Swapping side chains on a minibinder for a DUF3859 protein

The target is a DUF3859 domain-containing protein from Pseudomonadota: MKKMKRLNYAFLLMLLFAQCGYADEKKTIYNFDYGVFPHGAKNYEEGDKTVSSTGDLENTTVIKAKLGTKFGVRYWLSRAGFVGEPTLHLIYHLPTMIDPSTGEHVDKIEILQEQSKLDYQHTMAFEFENQYELVPGEYRFYIFFKNQKLLEKVFEVELL

The starting minibinder is: MQRKYYGPLVLAEETEEGVYFYILNKKGKVIAKIFQDKNSVFDDGVKSVEKDEENRSFIIRIK

The predicted pose of the binder on its target:
């Protein structure tokens, strides 16, 4: 009787430790937000206003293919999730974009970000600059730490 | 705004809010535009830019 009760309490305590372990799991990304930035200035012309990286996002994964639309993710990197400032691999995985003037193709834009700041805002965005960039399909945003995927966000771009 | 070219491949444009990277074709025309927050690119920290023709990729190394 006492042995069975002790075993049951030890089992319950292990369950409590398991729950505390979940609470102690390292968090790498926080304050995640996504979507369309509040307004899009067309192109990078001199004097043109660009969409602010600090404005409220329209939370949508369905993006209308329009020049000047800026979309992506906003995130913070948790100091508790890393030892020092990490090197991160950021990927914009695009539908193949074909420049009609040259025939050049672009499938990916990659950023190797060394010494990423912790507990600060980061933004990863794509902006439609030219008509031939208005390619419908999946635009995937990735963040890797070494071989670990920290973030994946998929946007579906639709023709108007 | 301060602009800096990295060969014929990328134009980086620094703003108060961050850095625009303009991906260039072989004629110098912008073919893609991406943005990184000011906290992601410190002290004009672009180290290198490469084009990977086989994988159809542009690779930007920043600090």
């Amino acid at each position: 009787m006492k042995k069975m009760k002790r075993l049951n309490y030890a089992f319950l305590l292990m369950l409590l430790f398991a729950q505390c372990g979940y609470a102690d799991e390292k968090k790498t990304i926080y304050n995640f937000d996504y979507g369309v930035f509040p307004h899009g200035a067309k192109n990078y012309e001199e004097g043109d206003k660009t969409v602010s990286s600090t404005g409220d996002l329209e939370n949508t994964t369905v993006i209308k293919a329009k020049l000047g639309t800026k979309f992506g993710v906003r995130y913070w990197l948790s100091r508790a999730g890393f030892v020092g400032e990490p090197t991160l691999h950021l990927i914009y995985h695009l539908p193949t974009m074909i420049d009609p003037s040259t025939g050049e193709h672009v499938d990916k834009i990659e950023i190797l970000q060394e010494q990423s700041k912790l507990d600060y805002q980061h933004t990863m965005a794509f902006e439609f600059e030219n008509q031939y960039e208005l390619v419908p399909g999946e635009y995937r945003f990735y963040i890797f730490f070494k071989n670990q995927k920290l973030l994946e966000k998929v946007f579906e771009v639709e023709l108007l | 705004m301060q602009r800096k070219y990295y060969g014929p491949l990328v134009l980086a444009e620094e703003t108060e809010e961050g850095v625009y990277f303009y991906i260039l074709n072989k004629k110098g025309k912008v073919i893609a535009k991406i943005f990184q927050d000011k906290n992601s690119v410190f002290d004009d920290g672009v180290k290198s830019v490469e084009k990977d023709e086989e994988n159809r990729s542009f690779i930007i190394r920043i600090k």

All structures and binding effects here are computed estimates that only experiments could confirm.

With Y22I, K33R and F42M, would the binder be expected to hold the target more firmly? No, far less firmly. In the starting design, the binder's Lys33 pairs its backbone with the target's Glu127 and forms salt bridges to Glu127 and Glu129. Its Phe42 rests on the target's Lys117, while Tyr22 only grazes Glu129. The variant sits differently, and none of the new residues keeps a steady contact. Arginine preserves the positive charge, so charge at position 33 is evidently not enough to hold this combination in place.

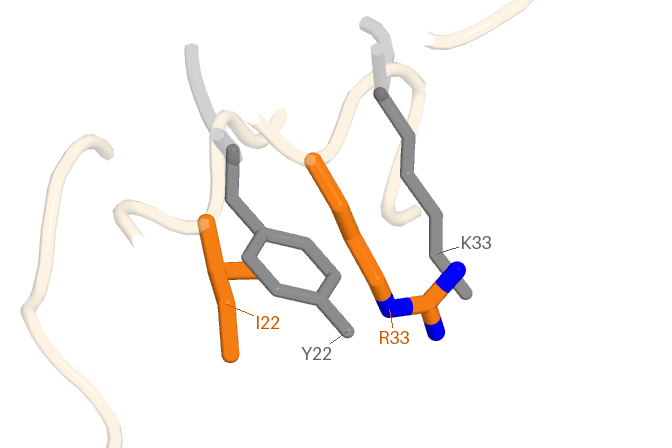
K33R and Y22I, with old side chains gray and new ones orange; target residues, blue in these close-ups, are too distant to appear here. Dashes in these pictures mark polar contacts in a single prediction; the description keeps to bonds found in a majority of the models.

Is the predicted effect of Y22M, N39L and K51R on affinity enhancing, neutral or detrimental? Strongly detrimental. The binder again shifts, losing the contact from its Asn39 to the target's Tyr120 and the salt bridge from its Lys51 to Glu104. Met22 finds no lasting partner. Both variants so far put a hydrophobic residue at position 22, near a target glutamate, but neither isolates that swap.

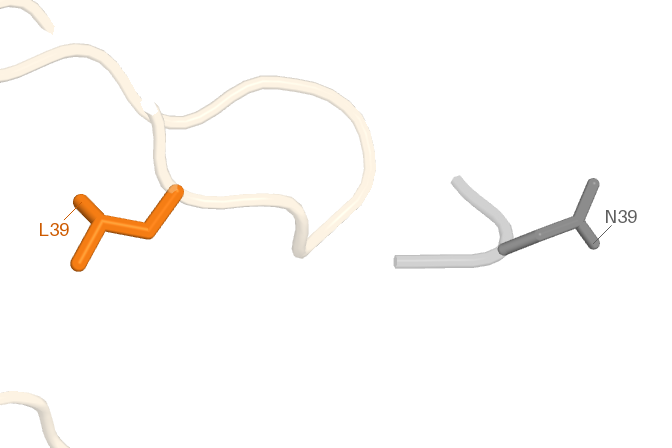
N39L, with no target residue near enough to draw.

Do E17D and F58K help, hurt or leave predicted binding alone? They hurt badly, leaving no reliable bound arrangement. The binder's Glu17 had hydrogen-bonded to the target's Ser52 and Ser53, which a shorter aspartate may struggle to reach. Phe58 lay against the target's Val106, in a binder strand paired with Lys108 and Glu110. A charged lysine is probably a poor substitute in that hydrophobic contact.

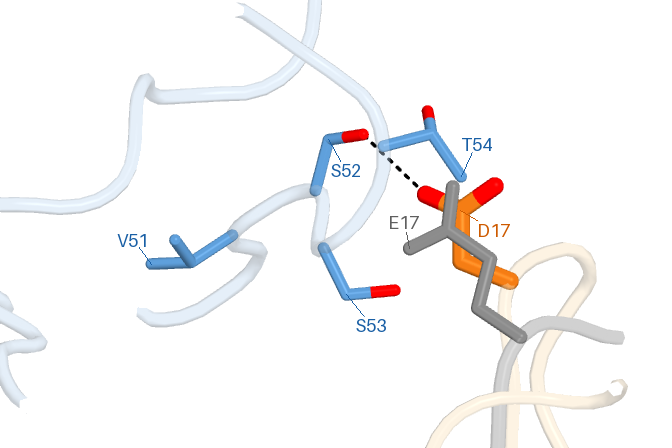
E17D beside the target's Ser52, Ser53 and Thr54.

Do K29E and R61H make this a weaker binder in the prediction? Yes, weaker. The binder's Glu29 gains a hydrogen bond to the target's Tyr132 but brings negative charge close to Asp99. His61 still touches the target's Leu112 and Glu114, with a hydrogen bond replacing arginine's salt bridge to Glu114. Both swaps remove positive charge beside acidic residues, a plausible cost, and the binder's Glu17 and Asn25 also lose contacts.

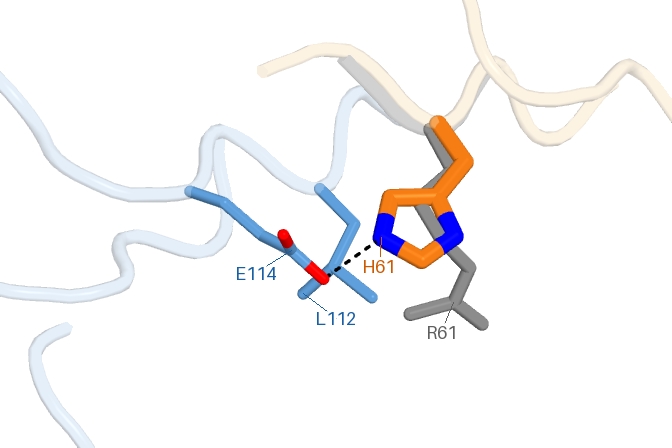
R61H beside the target's Leu112 and Glu114.

Are E17R, F35I and F58A expected to render the binder less effective? Yes, much less effective, and no dependable complex emerges. The binder's Phe35 had lain against the target's Ser53, Lys70 and Thr123 while pairing its backbone with Ala125. This variant removes an aromatic ring from each of the two strands that pair with the target, and reverses the charge facing Ser52. Lost packing is a reasonable suspect, although the swaps cannot be separated.

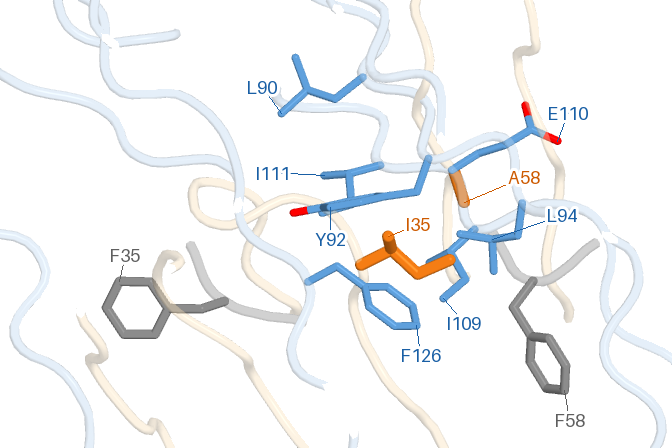
F35I and F58A overlaid on the earlier complex, near the target's Tyr92, Ile109, Ile111 and Phe126.

Does predicted binding rise after N25F and N39D? No, it stays about flat. At binder position 25, hydrogen bonds to the target's Asp99 and Ser101 give way to packing against Met97, Ile98, Asp99, Glu104 and Val106. Asp39 trades the Tyr120 contact for a salt bridge to the target's Lys117. The binder's loop residues Lys26, Lys27 and Val30 each lose an interaction, so gains and losses may cancel. The starting design remains the best design so far.

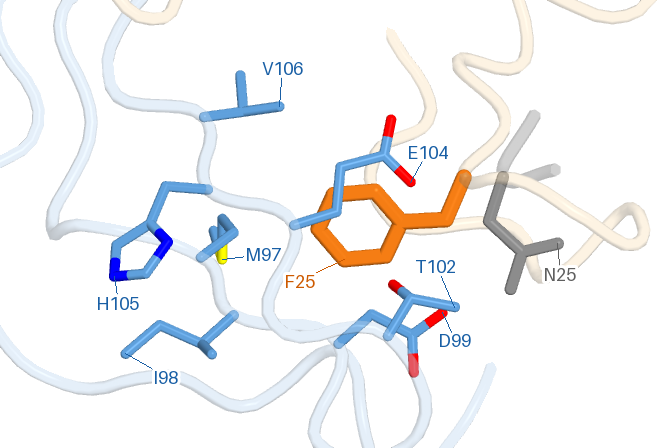
N25F among the target's Met97, Asp99, Glu104 and Val106.

Would E13N and K63F give a firmer modelled hold? No, a far looser one, with no trustworthy placement on the target. The binder's Glu13 had no persistent target contact, and its terminal Lys63 simply leaned on the target's Gln115. These contacts do not explain so large a loss.

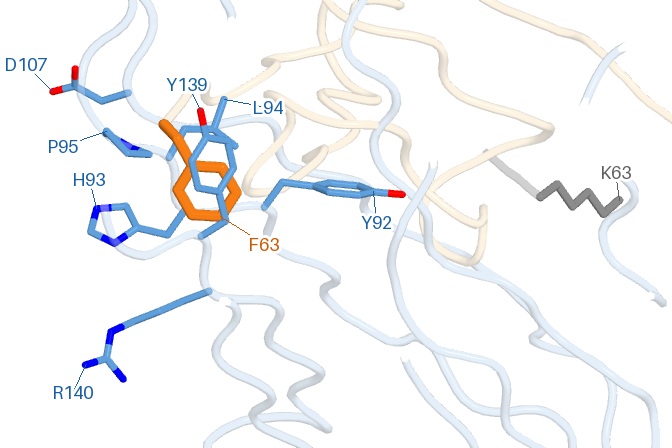
K63F overlaid on the earlier complex, with the target's Tyr92, Leu94 and Tyr139.

How should the computed effect of N39D, F42Y and R56Y be classified? As strongly detrimental, with the binding position left uncertain. N39D was tolerated alongside N25F, which points toward the other swaps. The binder's Arg56 had packed on the target's His105 and formed a salt bridge to Asp107, which tyrosine cannot do. Tyr42 also adds a hydroxyl to the ring that lay against Lys117.

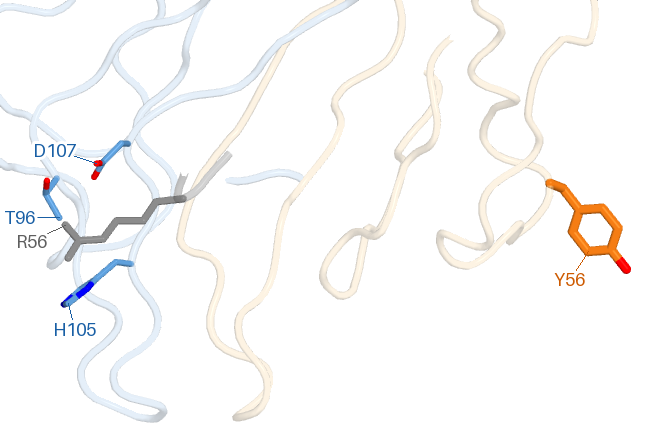
R56Y overlaid on the earlier complex, near the target's His105 and Asp107.

How do Y22K, Q36L and S57T rate for predicted affinity? They help, and all are carried forward in the best design so far. The binder's Lys22 turns a glancing contact with the target's Glu129 into a salt bridge. Leu36 gives up glutamine's hydrogen bond to Tyr92 but nestles against the target's Leu90, Ile111 and Met124, a hydrophobic patch that should suit it. Thr57 keeps the contact with Lys108 and packs on Glu110 where serine hydrogen-bonded. The binder's Tyr20 also gains packing on Glu127, while contacts with Ser101 and Asp99 are lost. The credit belongs to the set.

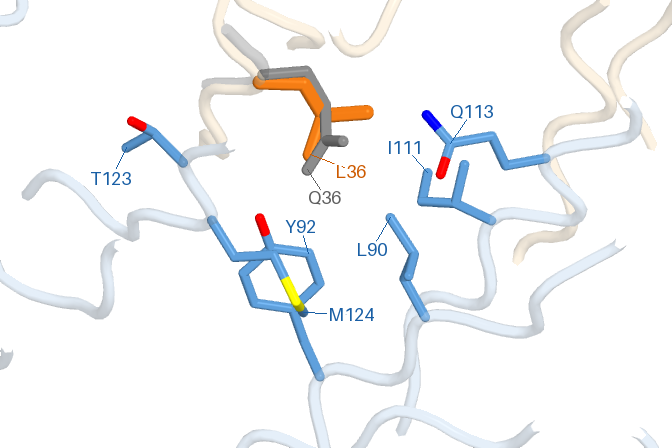
Q36L beside the target's Leu90, Tyr92, Ile111 and Met124.

Do T57Q and F58A weaken the predicted binding of this updated design? Yes, greatly. The binder's residues 57 and 58 leave the target's Val106, Lys108 and Glu110 and turn up beside Pro38, Val51 and Ser52 in another binding arrangement. Every variant lacking Phe58 has fared much worse, suggesting that its ring helps seat this strand, though it is never replaced alone.

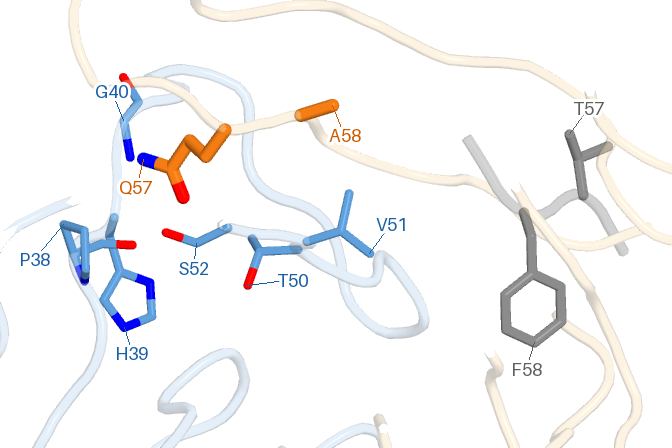
T57Q and F58A, with the two binders overlaid near the target's Pro38, Val51 and Ser52.

Do Y20R, R61F and I62D render the binder less effective in the model? Yes, far less effective, with no credible complex. The binder's Tyr20 had hydrogen-bonded to the target's Lys70 and Glu127, and Arg61 lay on Leu112. Ile62 packed against the target's Ile111 and Gln113 while pairing its backbone with Leu112 and Glu114. Putting a carboxylate into that packing is likely costly, although the other swaps may contribute.

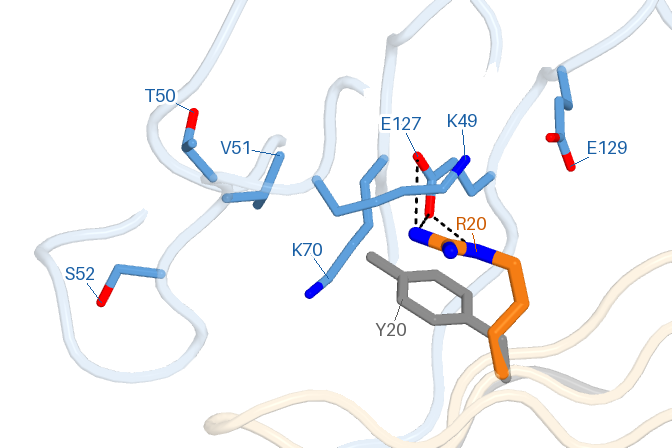
Y20R near the target's Thr50, Lys70 and Glu127.

Does computed affinity rise after N25D and I31L? Yes, it rises, and both swaps join the best design so far. The binder's Leu31 keeps isoleucine's contact with the target's Val106 and also reaches Asp99, perhaps because its different branching fits better. Asp25 replaces a hydrogen bond to Asp99 with a close approach between like charges. That would normally be unfavorable, so the contacts explain the gain only in part.

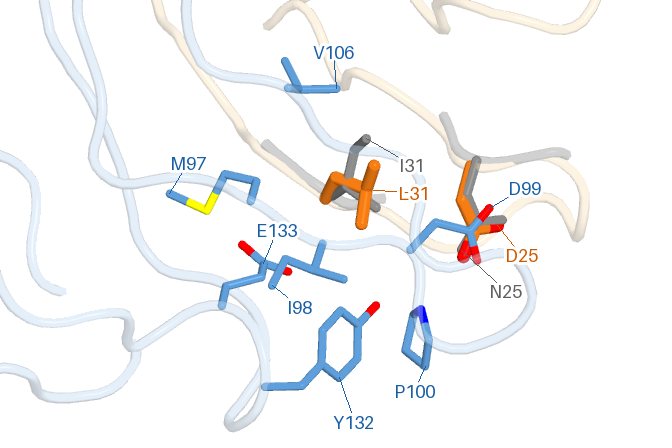
I31L and N25D around the target's Met97, Asp99 and Val106.

Would the binder be predicted to grip more firmly with D25N and F35D? No, much less firmly. It moves, and neither new residue stays in touch with the target. Asn25 merely restores a residue that earlier designs accommodated, so F35D is the likelier cause. Aspartate cannot reproduce the broad contact that the binder's Phe35 made with the target's Lys70, Thr123 and Ala125.

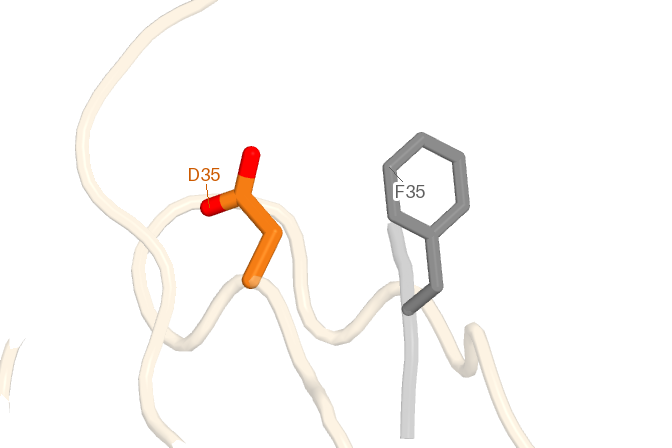
F35D, with no target residue within drawing distance.

Are D25L and L36M expected to be enhancing, neutral or detrimental? Detrimental. The binder's Leu25 removes the like-charge pairing and packs on the target's Asp99 and Glu104, and Leu31 picks up Met97. Met36, however, retains only Ile111 and loses Met124. Since a hydrophobic residue at position 25 was tolerated earlier, a poorer fit at 36 is a plausible but unproven explanation.

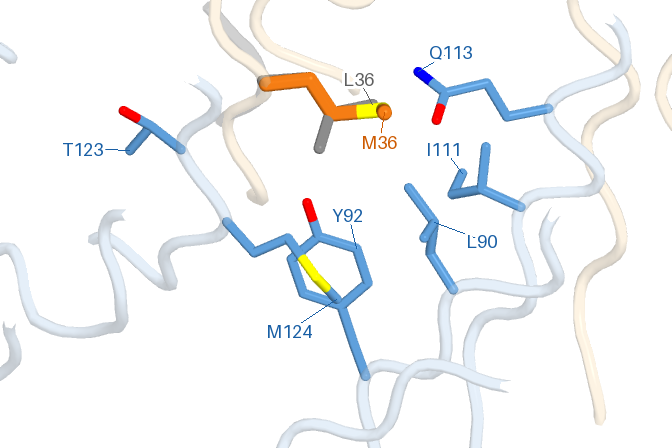
L36M beside the target's Leu90, Ile111 and Met124.

Do K29I and R56N help or hurt modelled binding? They hurt severely, and the binder has no reliable placement. Its Lys29 had rested on the target's Tyr132, and its Arg56 formed the salt bridge to Asp107. Both replacements are shorter and uncharged. Together with the earlier variants at these positions, this suggests that long, positive side chains suit both sites.

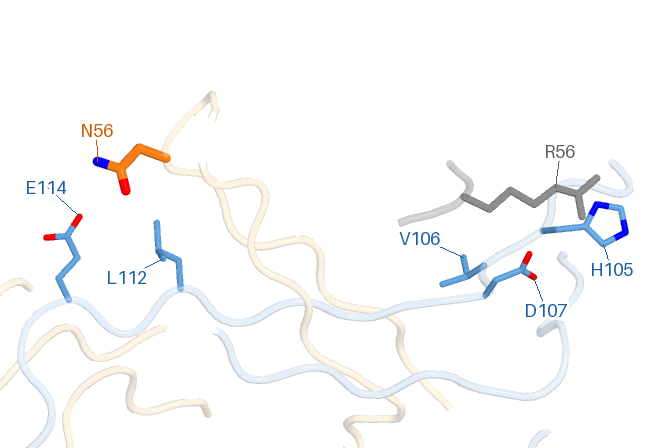
R56N overlaid on the earlier complex, near the target's His105, Val106 and Asp107.

Do I23A and I34V make this a weaker binder by prediction? No, a stronger one, and both swaps are kept. The binder's Ala23 now only brushes the target's Ile109. Val34 still packs on Tyr92 and Ile109 but no longer reaches Ile111 or Phe126. Elsewhere, the binder's Asp25 and Lys26 gain contact with the target's Thr102, and Val30 with Glu129. Smaller side chains may let the binder settle more comfortably, since the direct contacts alone would not suggest a gain.

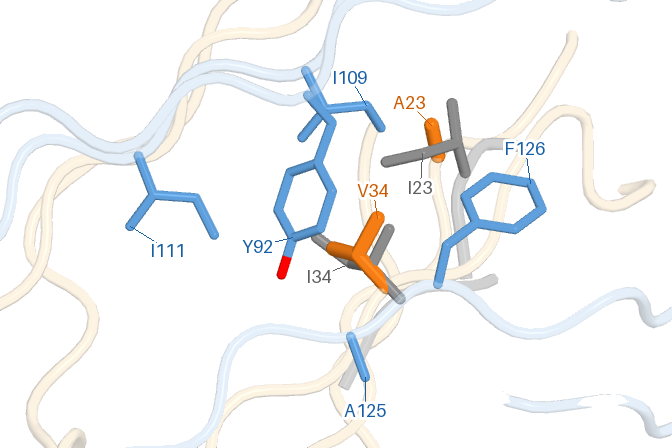
I34V and I23A near the target's Tyr92, Ile109, Ile111 and Phe126.

The best design overall carries Y22K, I23A, N25D, I31L, I34V, Q36L and S57T, and is predicted, with a confidently modelled interface, to bind far better than the starting design: MQRKYYGPLVLAEETEEGVYFKALDKKGKVLAKVFLDKNSVFDDGVKSVEKDEENRTFIIRIK

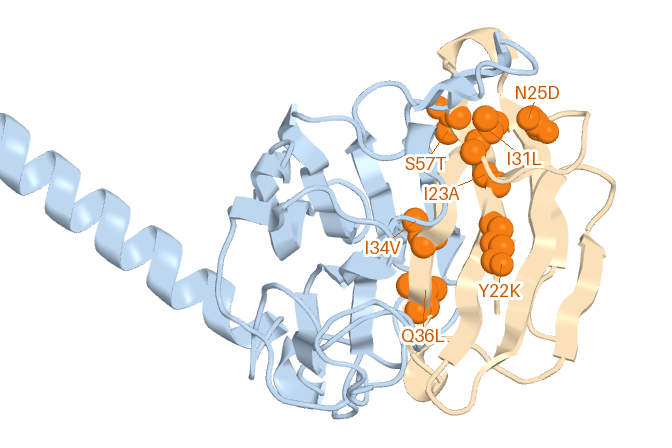
The final complex, with the target pale blue, the binder pale orange and the changed side chains as orange spheres.

The predictions favor a binder that pairs two strands with the target, residues 33 to 37 along the target's Thr123 to Glu127 and residues 56 to 62 along Asp107 to Glu114. Since the swaps came in groups, individual preferences remain inferences. On the binder, these favor phenylalanine at 35 and 58, leucine at 36 against the target's Leu90, Ile111 and Met124, leucine at 31 against Val106, and isoleucine at 62 against Ile111. Smaller residues at 23 and 34 do well together near Ile109, while position 25 accepts varied chemistry.

Around this core, the predictions favor positive side chains facing the target's acids: the binder's Lys22 and Lys33 toward Glu129 and Glu127, Lys29 toward Asp99, Arg56 toward Asp107 and Arg61 toward Glu114. They disfavor removing those charges, giving up either aromatic ring, or putting charged residues at 35, 58 or 62.